Substitutions in a minibinder against a CheX-like domain

The target is a chemotaxis phosphatase CheX-like domain-containing protein from Campylobacterales, possibly a single domain of it: MKEAVIQATENFCSTILCEVPQKASELGSYFYGSAIALIENEMEHTWYLFFEKKVLDEIALNLLFEENLCEEDLDDLLKEIANQIIGSAKVILEEKYPHNDYHLSVPEFMGNVATPFPIALQETQHYQIKNSTFVIAK

The starting design is a 67-residue minibinder: VNEFVNGTKILVATVREMVIAYRSGAISREELGDAWDEVIDAIKKTKDGSIRDNLLSIAYFIKRKFM

Predicted structure:
Amino acid sequence: MKEAVIQATENFCSTILCEVPQKASELGSYFYGSAIALIENEMEHTWYLFFEKKVLDEIALNLLFEENLCEEDLDDLLKEIANQIIGSAKVILEEKYPHNDYHLSVPEFMGNVATPFPIALQETQHYQIKNSTFVIAK
Amino acid sequence: VNEFVNGTKILVATVREMVIAYRSGAISREELGDAWDEVIDAIKKTKDGSIRDNLLSIAYFIKRKFM
């Protein structure tokens, strides 16, 4: 599952941002968070996505031709990013494991979160786009 | 996977061209709406349910936020 999420993250960044995400050495302090579950054969895997605002602003500029979105629009954007990344991982997994049953939950907005993250995370990926960071974790 | 990545790239590029044409005055708001509806109708013909759902999600998201 982790490998599919890594590939989906790279595909999202290349498709939307025309960039390859780098492994981050240092995280920012403040993120916007979302959660989405990927259910594999009735086993729930909750994925968390944390983005610095500058990364969200770059995504918004490429998709919506706007930046500095209000919190309501950031909520919607972050939920859609969660749908796209984890939904893309679902497509990858269905192709690799055609006998497995996959379901995607509705994404939830977690608001602004600071490091250290308030949730115990086991499978973390730290990414950097230009000078800003994002985290995808289980 | 490659079909989904290519579909997303085409969608984003198409939407950008339509928005540029609208903002420059080359097409009307009605023409933008009609072209967008054609894009959505084309996505609905995608047979893979997961690929179709992901493409529809981003297409409706952009329509809702832009229009």

The target's site is almost entirely helical. It offers hydrophobic surface at Leu63, Leu64, Phe65 and Val91, acidic side chains at Asp73, Asp76, Glu80 and Glu94, and polar ones such as Asn83 and Gln84. The binder meets it mainly with helices 1 and 3. All structures and outcomes here are computed predictions, untested by experiment. Each round alters the binder and compares the result with the running best.

1. Ser50, in binder helix 3, hydrogen-bonds to target Lys90 and Glu94. True or false: with Ser50Pro, the binder no longer binds as well as the starting design. Prediction: true, it binds less well. No reliable bound arrangement emerges. Proline lacks serine's hydroxyl and constrains the backbone, and either could matter.

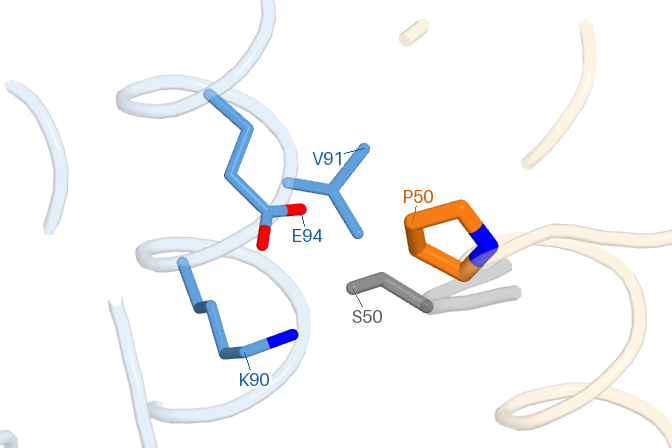
Ser50Pro, with the old side chain gray, the new one orange, and target Lys90, Val91 and Glu94 blue. In every panel, a dashed line is a polar contact in that particular model; only those that persist from model to model count as bonds in the text.

2. Ser57, further along helix 3, hydrogen-bonds to target Glu80. Assume Ser57Arg is introduced. Does binding drop? Prediction: yes, it drops. The binder cannot be placed with confidence. Although arginine complements glutamate's charge, it may be too large for this spot.

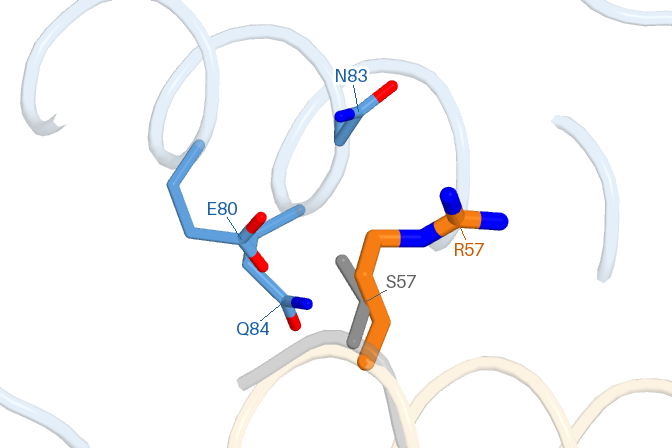
Ser57Arg beside target Glu80, Asn83 and Gln84.

3. Val1, in the binder's opening loop, rests on target Ile92 and makes a backbone hydrogen bond to Glu95. Is binding better after Val1Ser, or not? Prediction: better, yes. Ser1 keeps the hydrogen bond and gives up the Ile92 contact. A small polar residue may suit this chain end, and Val1Ser is carried forward.

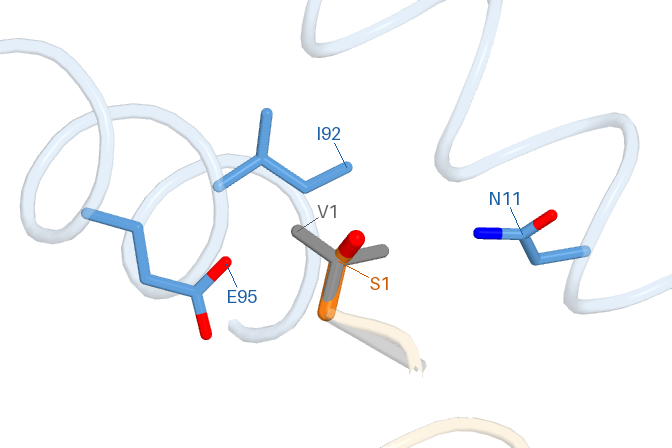
Val1Ser near target Asn11, Ile92 and Glu95.

4. Binder Ser1 now holds target Glu95 through that backbone bond. True or false: Ser1His weakens binding relative to the running best. Prediction: true, binding is weaker. Histidine keeps the bond and touches target Ile92, as valine does, which suggests that reaching Ile92 brings no net benefit.

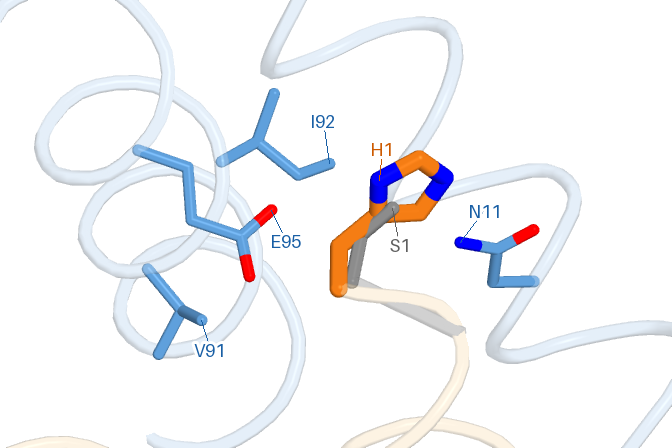
Ser1His near target Asn11, Val91, Ile92 and Glu95.

5. Assume Ser50Asn replaces the binder serine that bonds to target Lys90 and Glu94. Is binding expected to fall? Prediction: yes, sharply. The modelled complex has no dependable geometry. Asparagine can form hydrogen bonds too, so serine's size or shape probably matters beyond its polarity.

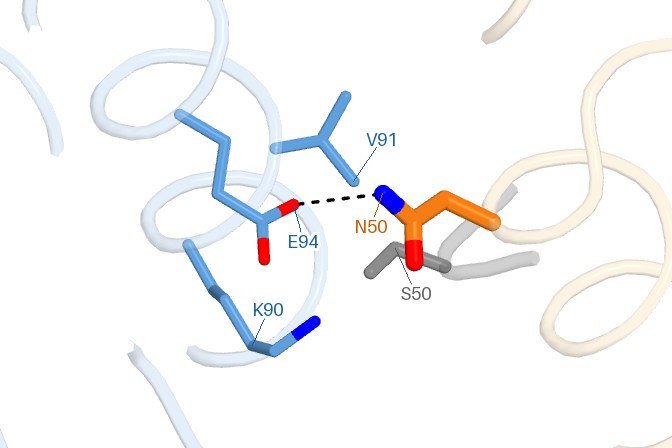
Ser50Asn beside target Lys90, Val91 and Glu94.

6. Ile58, in helix 3, lies against target Leu63 and Gln84 and makes a backbone hydrogen bond to Glu80. Is binding better after Ile58Thr, or not? Prediction: it is far worse. The binder's placement becomes uncertain. Threonine is smaller and more polar, and likely supplies too little hydrophobic surface.

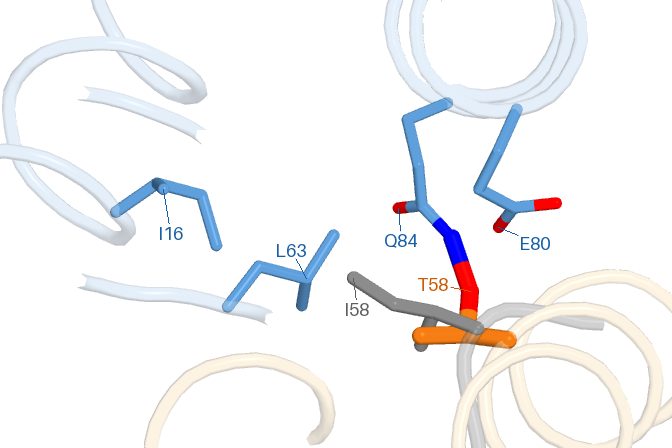
Ile58Thr among target Ile16, Leu63, Glu80 and Gln84.

7. Val5, in helix 1, contacts target Asn11. True or false: with Val5Ile, the binder no longer matches the running best. Prediction: false; it binds about as well. Ile5 meets the same residue, so the extra carbon appears to add little. Val5 stays.

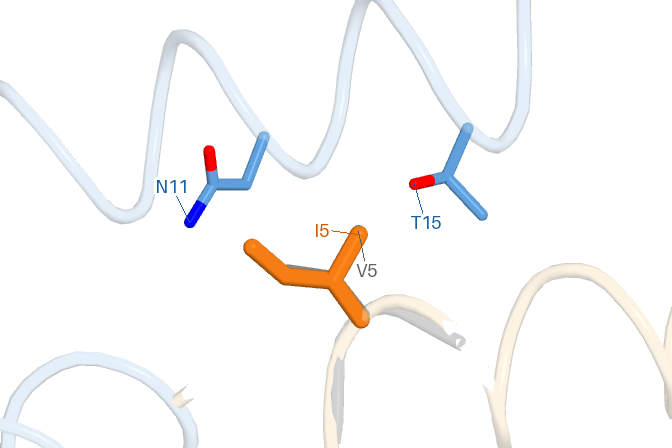
Val5Ile near target Asn11 and Thr15.

8. Binder Ile58 still touches target Leu63 and Gln84, with its backbone bond to Glu80. Assume Ile58Leu is introduced. Does binding drop? Prediction: no, it rises. The partners are unchanged, so they do not explain the gain. Leucine keeps the hydrophobic bulk and generally suits a helix better than β-branched residues do, which may help. It joins the running best.

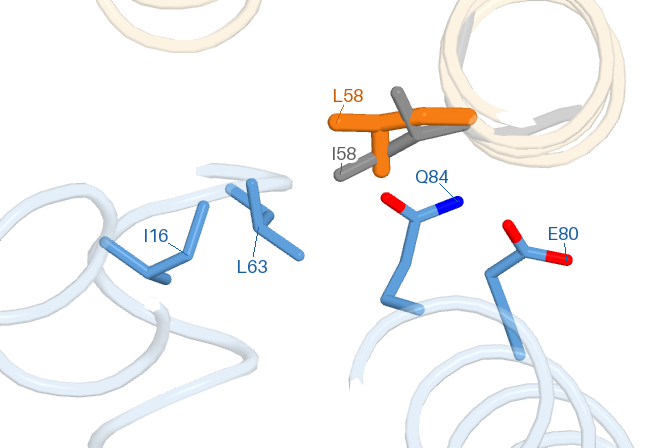
Ile58Leu among target Ile16, Leu63, Glu80 and Gln84.

9. Arg23, in helix 1, only grazes target Leu64 and Phe65. Is binding better after Arg23Trp, or not? Prediction: no better, about unchanged. Tryptophan settles against Phe65, and binder Asn54 gains a hydrogen bond and packing with target Gln84. These added contacts bring no clear advantage, and Arg23 remains.

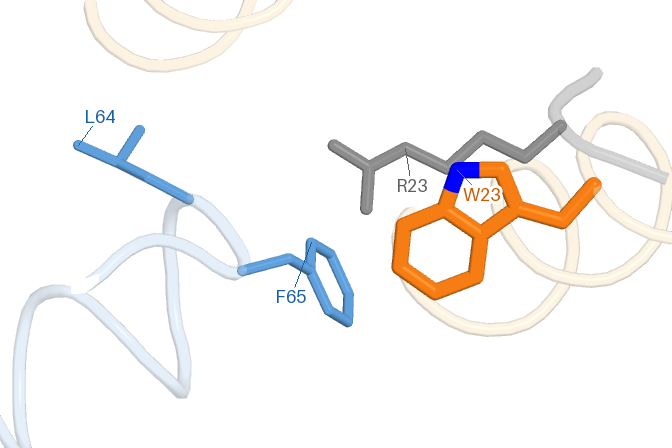
Arg23Trp beside target Leu64 and Phe65.

10. Binder Ser57 offers its hydroxyl to target Glu80. True or false: Ser57Thr weakens binding. Prediction: true, it binds less well. Thr57 loses the hydrogen bond and merely brushes target Glu80, Asn83 and Gln84. Its extra methyl group may keep the hydroxyl from lining up, consistent with the crowding suspected for arginine.

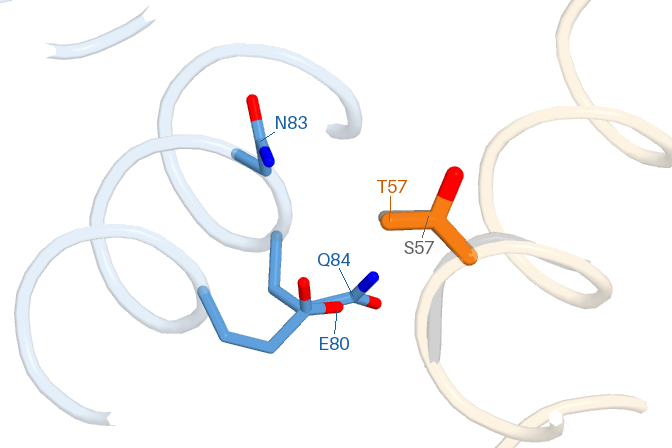
Ser57Thr beside target Glu80, Asn83 and Gln84.

11. Binder Ser50 bridges target Lys90 and Glu94. Suppose Ser50Gln is made. Is binding expected to drop? Prediction: yes, by a lot. Glutamine bonds to both partners and also leans on Glu94, so the contacts do not account for the loss. With proline and asparagine also faring worse, the position seems to need serine's compact shape.

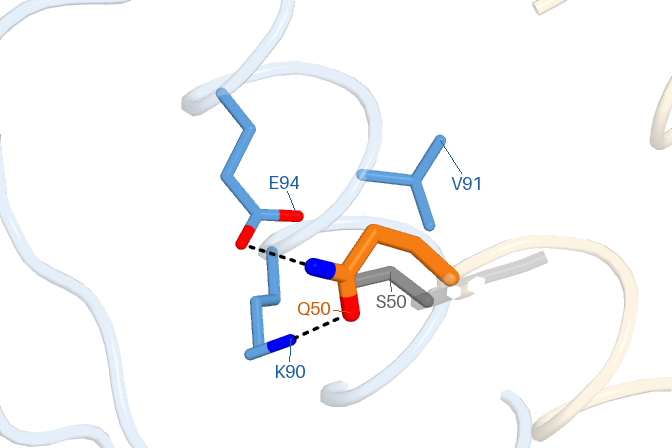
Ser50Gln beside target Lys90, Val91 and Glu94.

12. In helix 3, Asn54 sits on target Gly87, bonds to its backbone and makes a backbone hydrogen bond to Gln84, while binder Ser57 bonds to target Glu80. Is binding better after Asn54His and Ser57Ala together, or not? Prediction: it is much worse. His54 loses the bond to Gly87 but keeps the other contacts, and neither Ala57 nor binder Leu58 bonds to Glu80. Binder Arg23 gains a bond to the target's Phe65 backbone, and binder Ile62 meets target Leu63. The lost hydrogen bonds probably outweigh these gains, though neither substitution can be blamed alone.

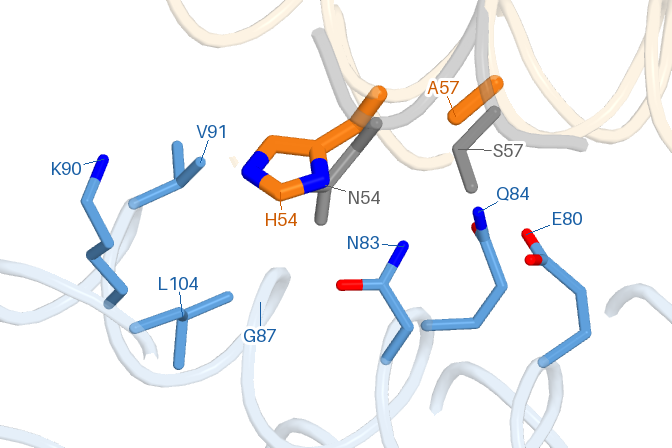
Asn54His and Ser57Ala with target residues including Glu80, Asn83, Gln84 and Gly87.

13. Ile62, in helix 3, rests against target Leu64. True or false: with Ile62Leu, binding falls below the running best. Prediction: false; it binds better now. Leu62 contacts target Leu63 instead, while binder Leu58 lets go of that residue. Leucine's shape may fit this hydrophobic patch more comfortably. The substitution is kept.

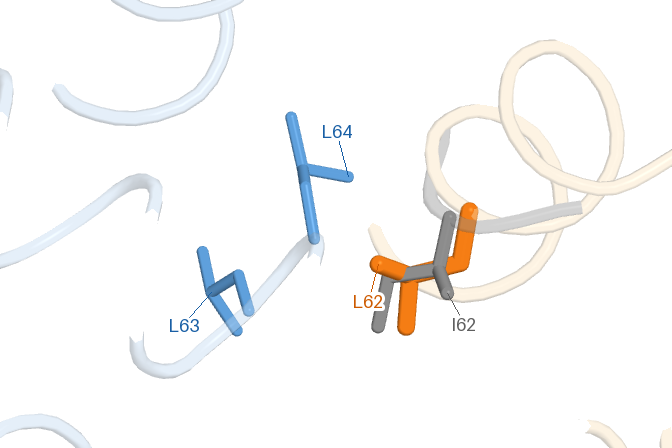
Ile62Leu beside target Leu63 and Leu64.

14. Binder Asn54 lies over target Gly87 and has a backbone hydrogen bond to Gln84. Assume Asn54Arg is introduced. Does binding decline? Prediction: yes, it declines. Arginine retains both contacts and bonds to the backbone of target Asn83. Binder Asp48 is no longer near the like charge of target Glu94, but binder Leu58 loses its packing on Gln84. The long side chain may disturb how the helix sits.

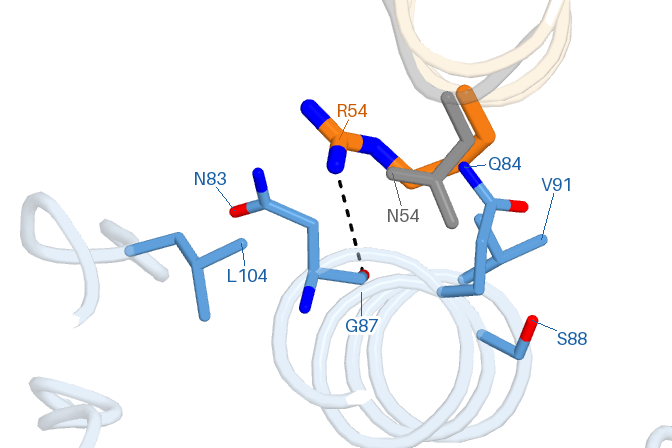
Asn54Arg with target residues including Asn83, Gln84, Gly87 and Val91.

15. Binder Leu58 touches target Gln84 and makes a backbone bond to Glu80. Is binding better after Leu58Arg, or not? Prediction: no, far worse. Arg58 hydrogen-bonds to target Gln84 and Ser88 and still packs there against Gln84, but the Glu80 bond disappears. Binder Ser50 also loses target Lys90, and binder Val5 loses target Asn11, though binder Arg64 gains a salt bridge to target Asp76. Together with threonine's result, this suggests that position 58 needs a hydrophobic side chain.

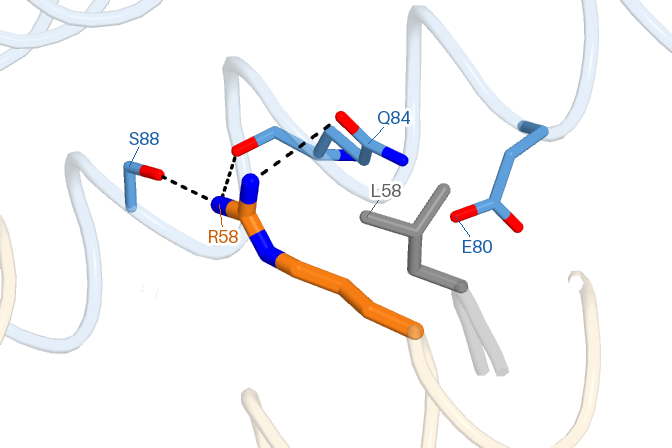
Leu58Arg beside target Glu80, Gln84 and Ser88.

16. Asn6, in helix 1, has no consistent contact with the target. True or false: Asn6Glu weakens binding. Prediction: false; it binds about as well. Glutamate finds no lasting partner either, which probably explains the indifference. Asn6 stays.

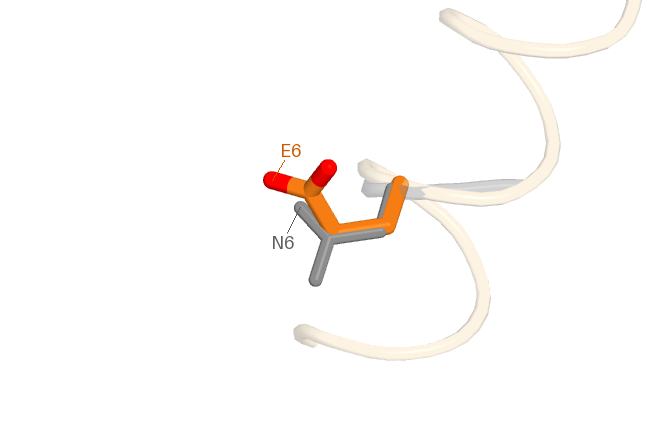
Asn6Glu, with no target residue close enough to draw.

17. Phe4, in helix 1, touches target Ser88, and Phe66, in helix 3, lies against target Leu64 and Phe65. Assume Phe4Leu and Phe66Leu are both introduced. Does binding drop? Prediction: no, it improves. Both leucines keep those partners, and Leu4 also reaches target Val91. Binder Asn54 trades its packing on target Gly87 for a bond to the Asn83 backbone. Smaller hydrophobic side chains may let the helices seat better, but their contributions cannot be separated. Both are carried forward.

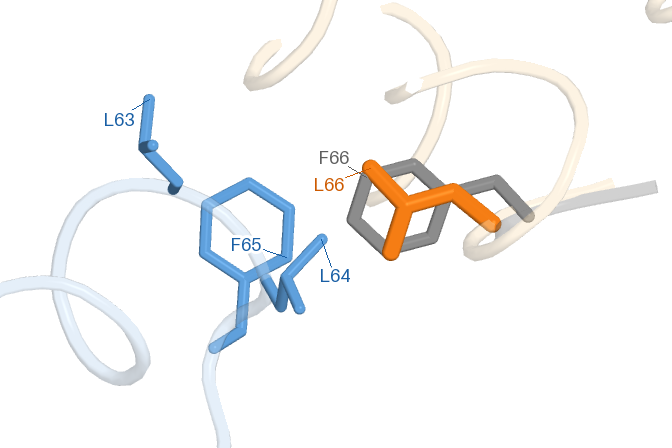
Phe66Leu beside target Leu63, Leu64 and Phe65.

18. Lys9, in helix 1, now makes only glancing contact with target Thr15. Is binding better after Lys9Glu, or not? Prediction: no better, roughly level. Glu9 rests against Thr15, an uncharged partner, which may be why reversing the charge matters little. Lys9 is retained.

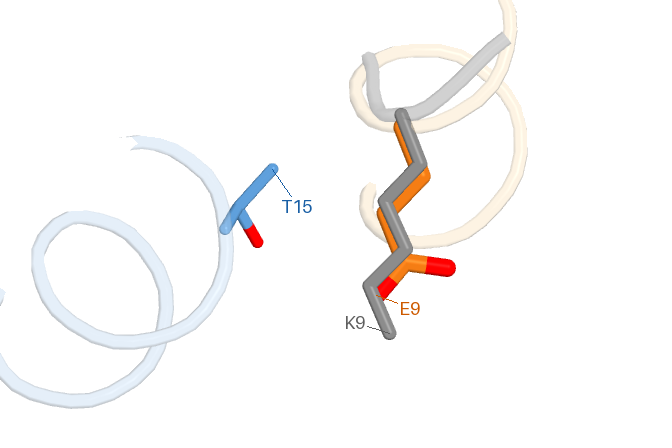
Lys9Glu beside target Thr15.

The best design overall carries Val1Ser, Phe4Leu, Ile58Leu, Ile62Leu and Phe66Leu. Its interface is modelled with confidence, and it is predicted to bind far better than the start: SNELVNGTKILVATVREMVIAYRSGAISREELGDAWDEVIDAIKKTKDGSIRDNLLSLAYFLKRKLM

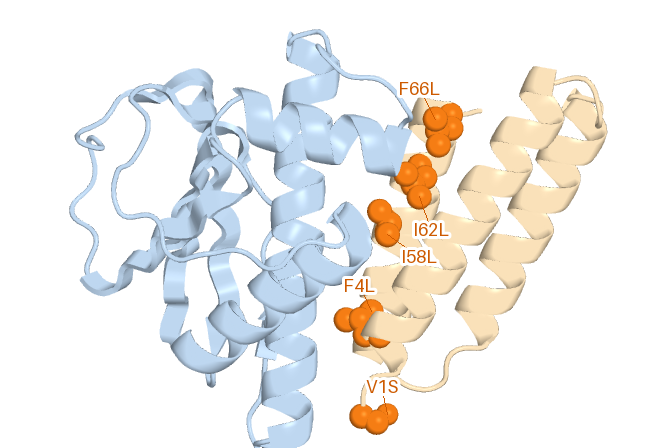
The final complex, with the target pale blue, the binder pale orange and side chains that differ from the start as orange spheres.

The predictions favor a binder whose helix 3 carries most of the interface, with compact polar residues along its first half. Binder Ser50 pairs with target Lys90 and Glu94, binder Asn54 with the target backbone at Asn83 and Gln84, and binder Ser57 with target Glu80 and Asn83. Further along, they favor leucine at binder positions 58 and 62, against target Gln84 and Leu63, and leucines at 4 and 66 as a pair. Binder Phe61 lies across target Leu64, Asp76, Leu77 and Glu80, and binder Lys65 forms salt bridges with target Asp73 and Asp76, although neither position is varied here.

Serine is the preferred residue of those tried at binder position 1, while the substitutions at 5, 6, 9 and 23 make little difference. The changes to avoid, by these predictions, are larger side chains at 50, 54 and 57 and polar or charged ones at 58, even when they offer additional hydrogen bonds.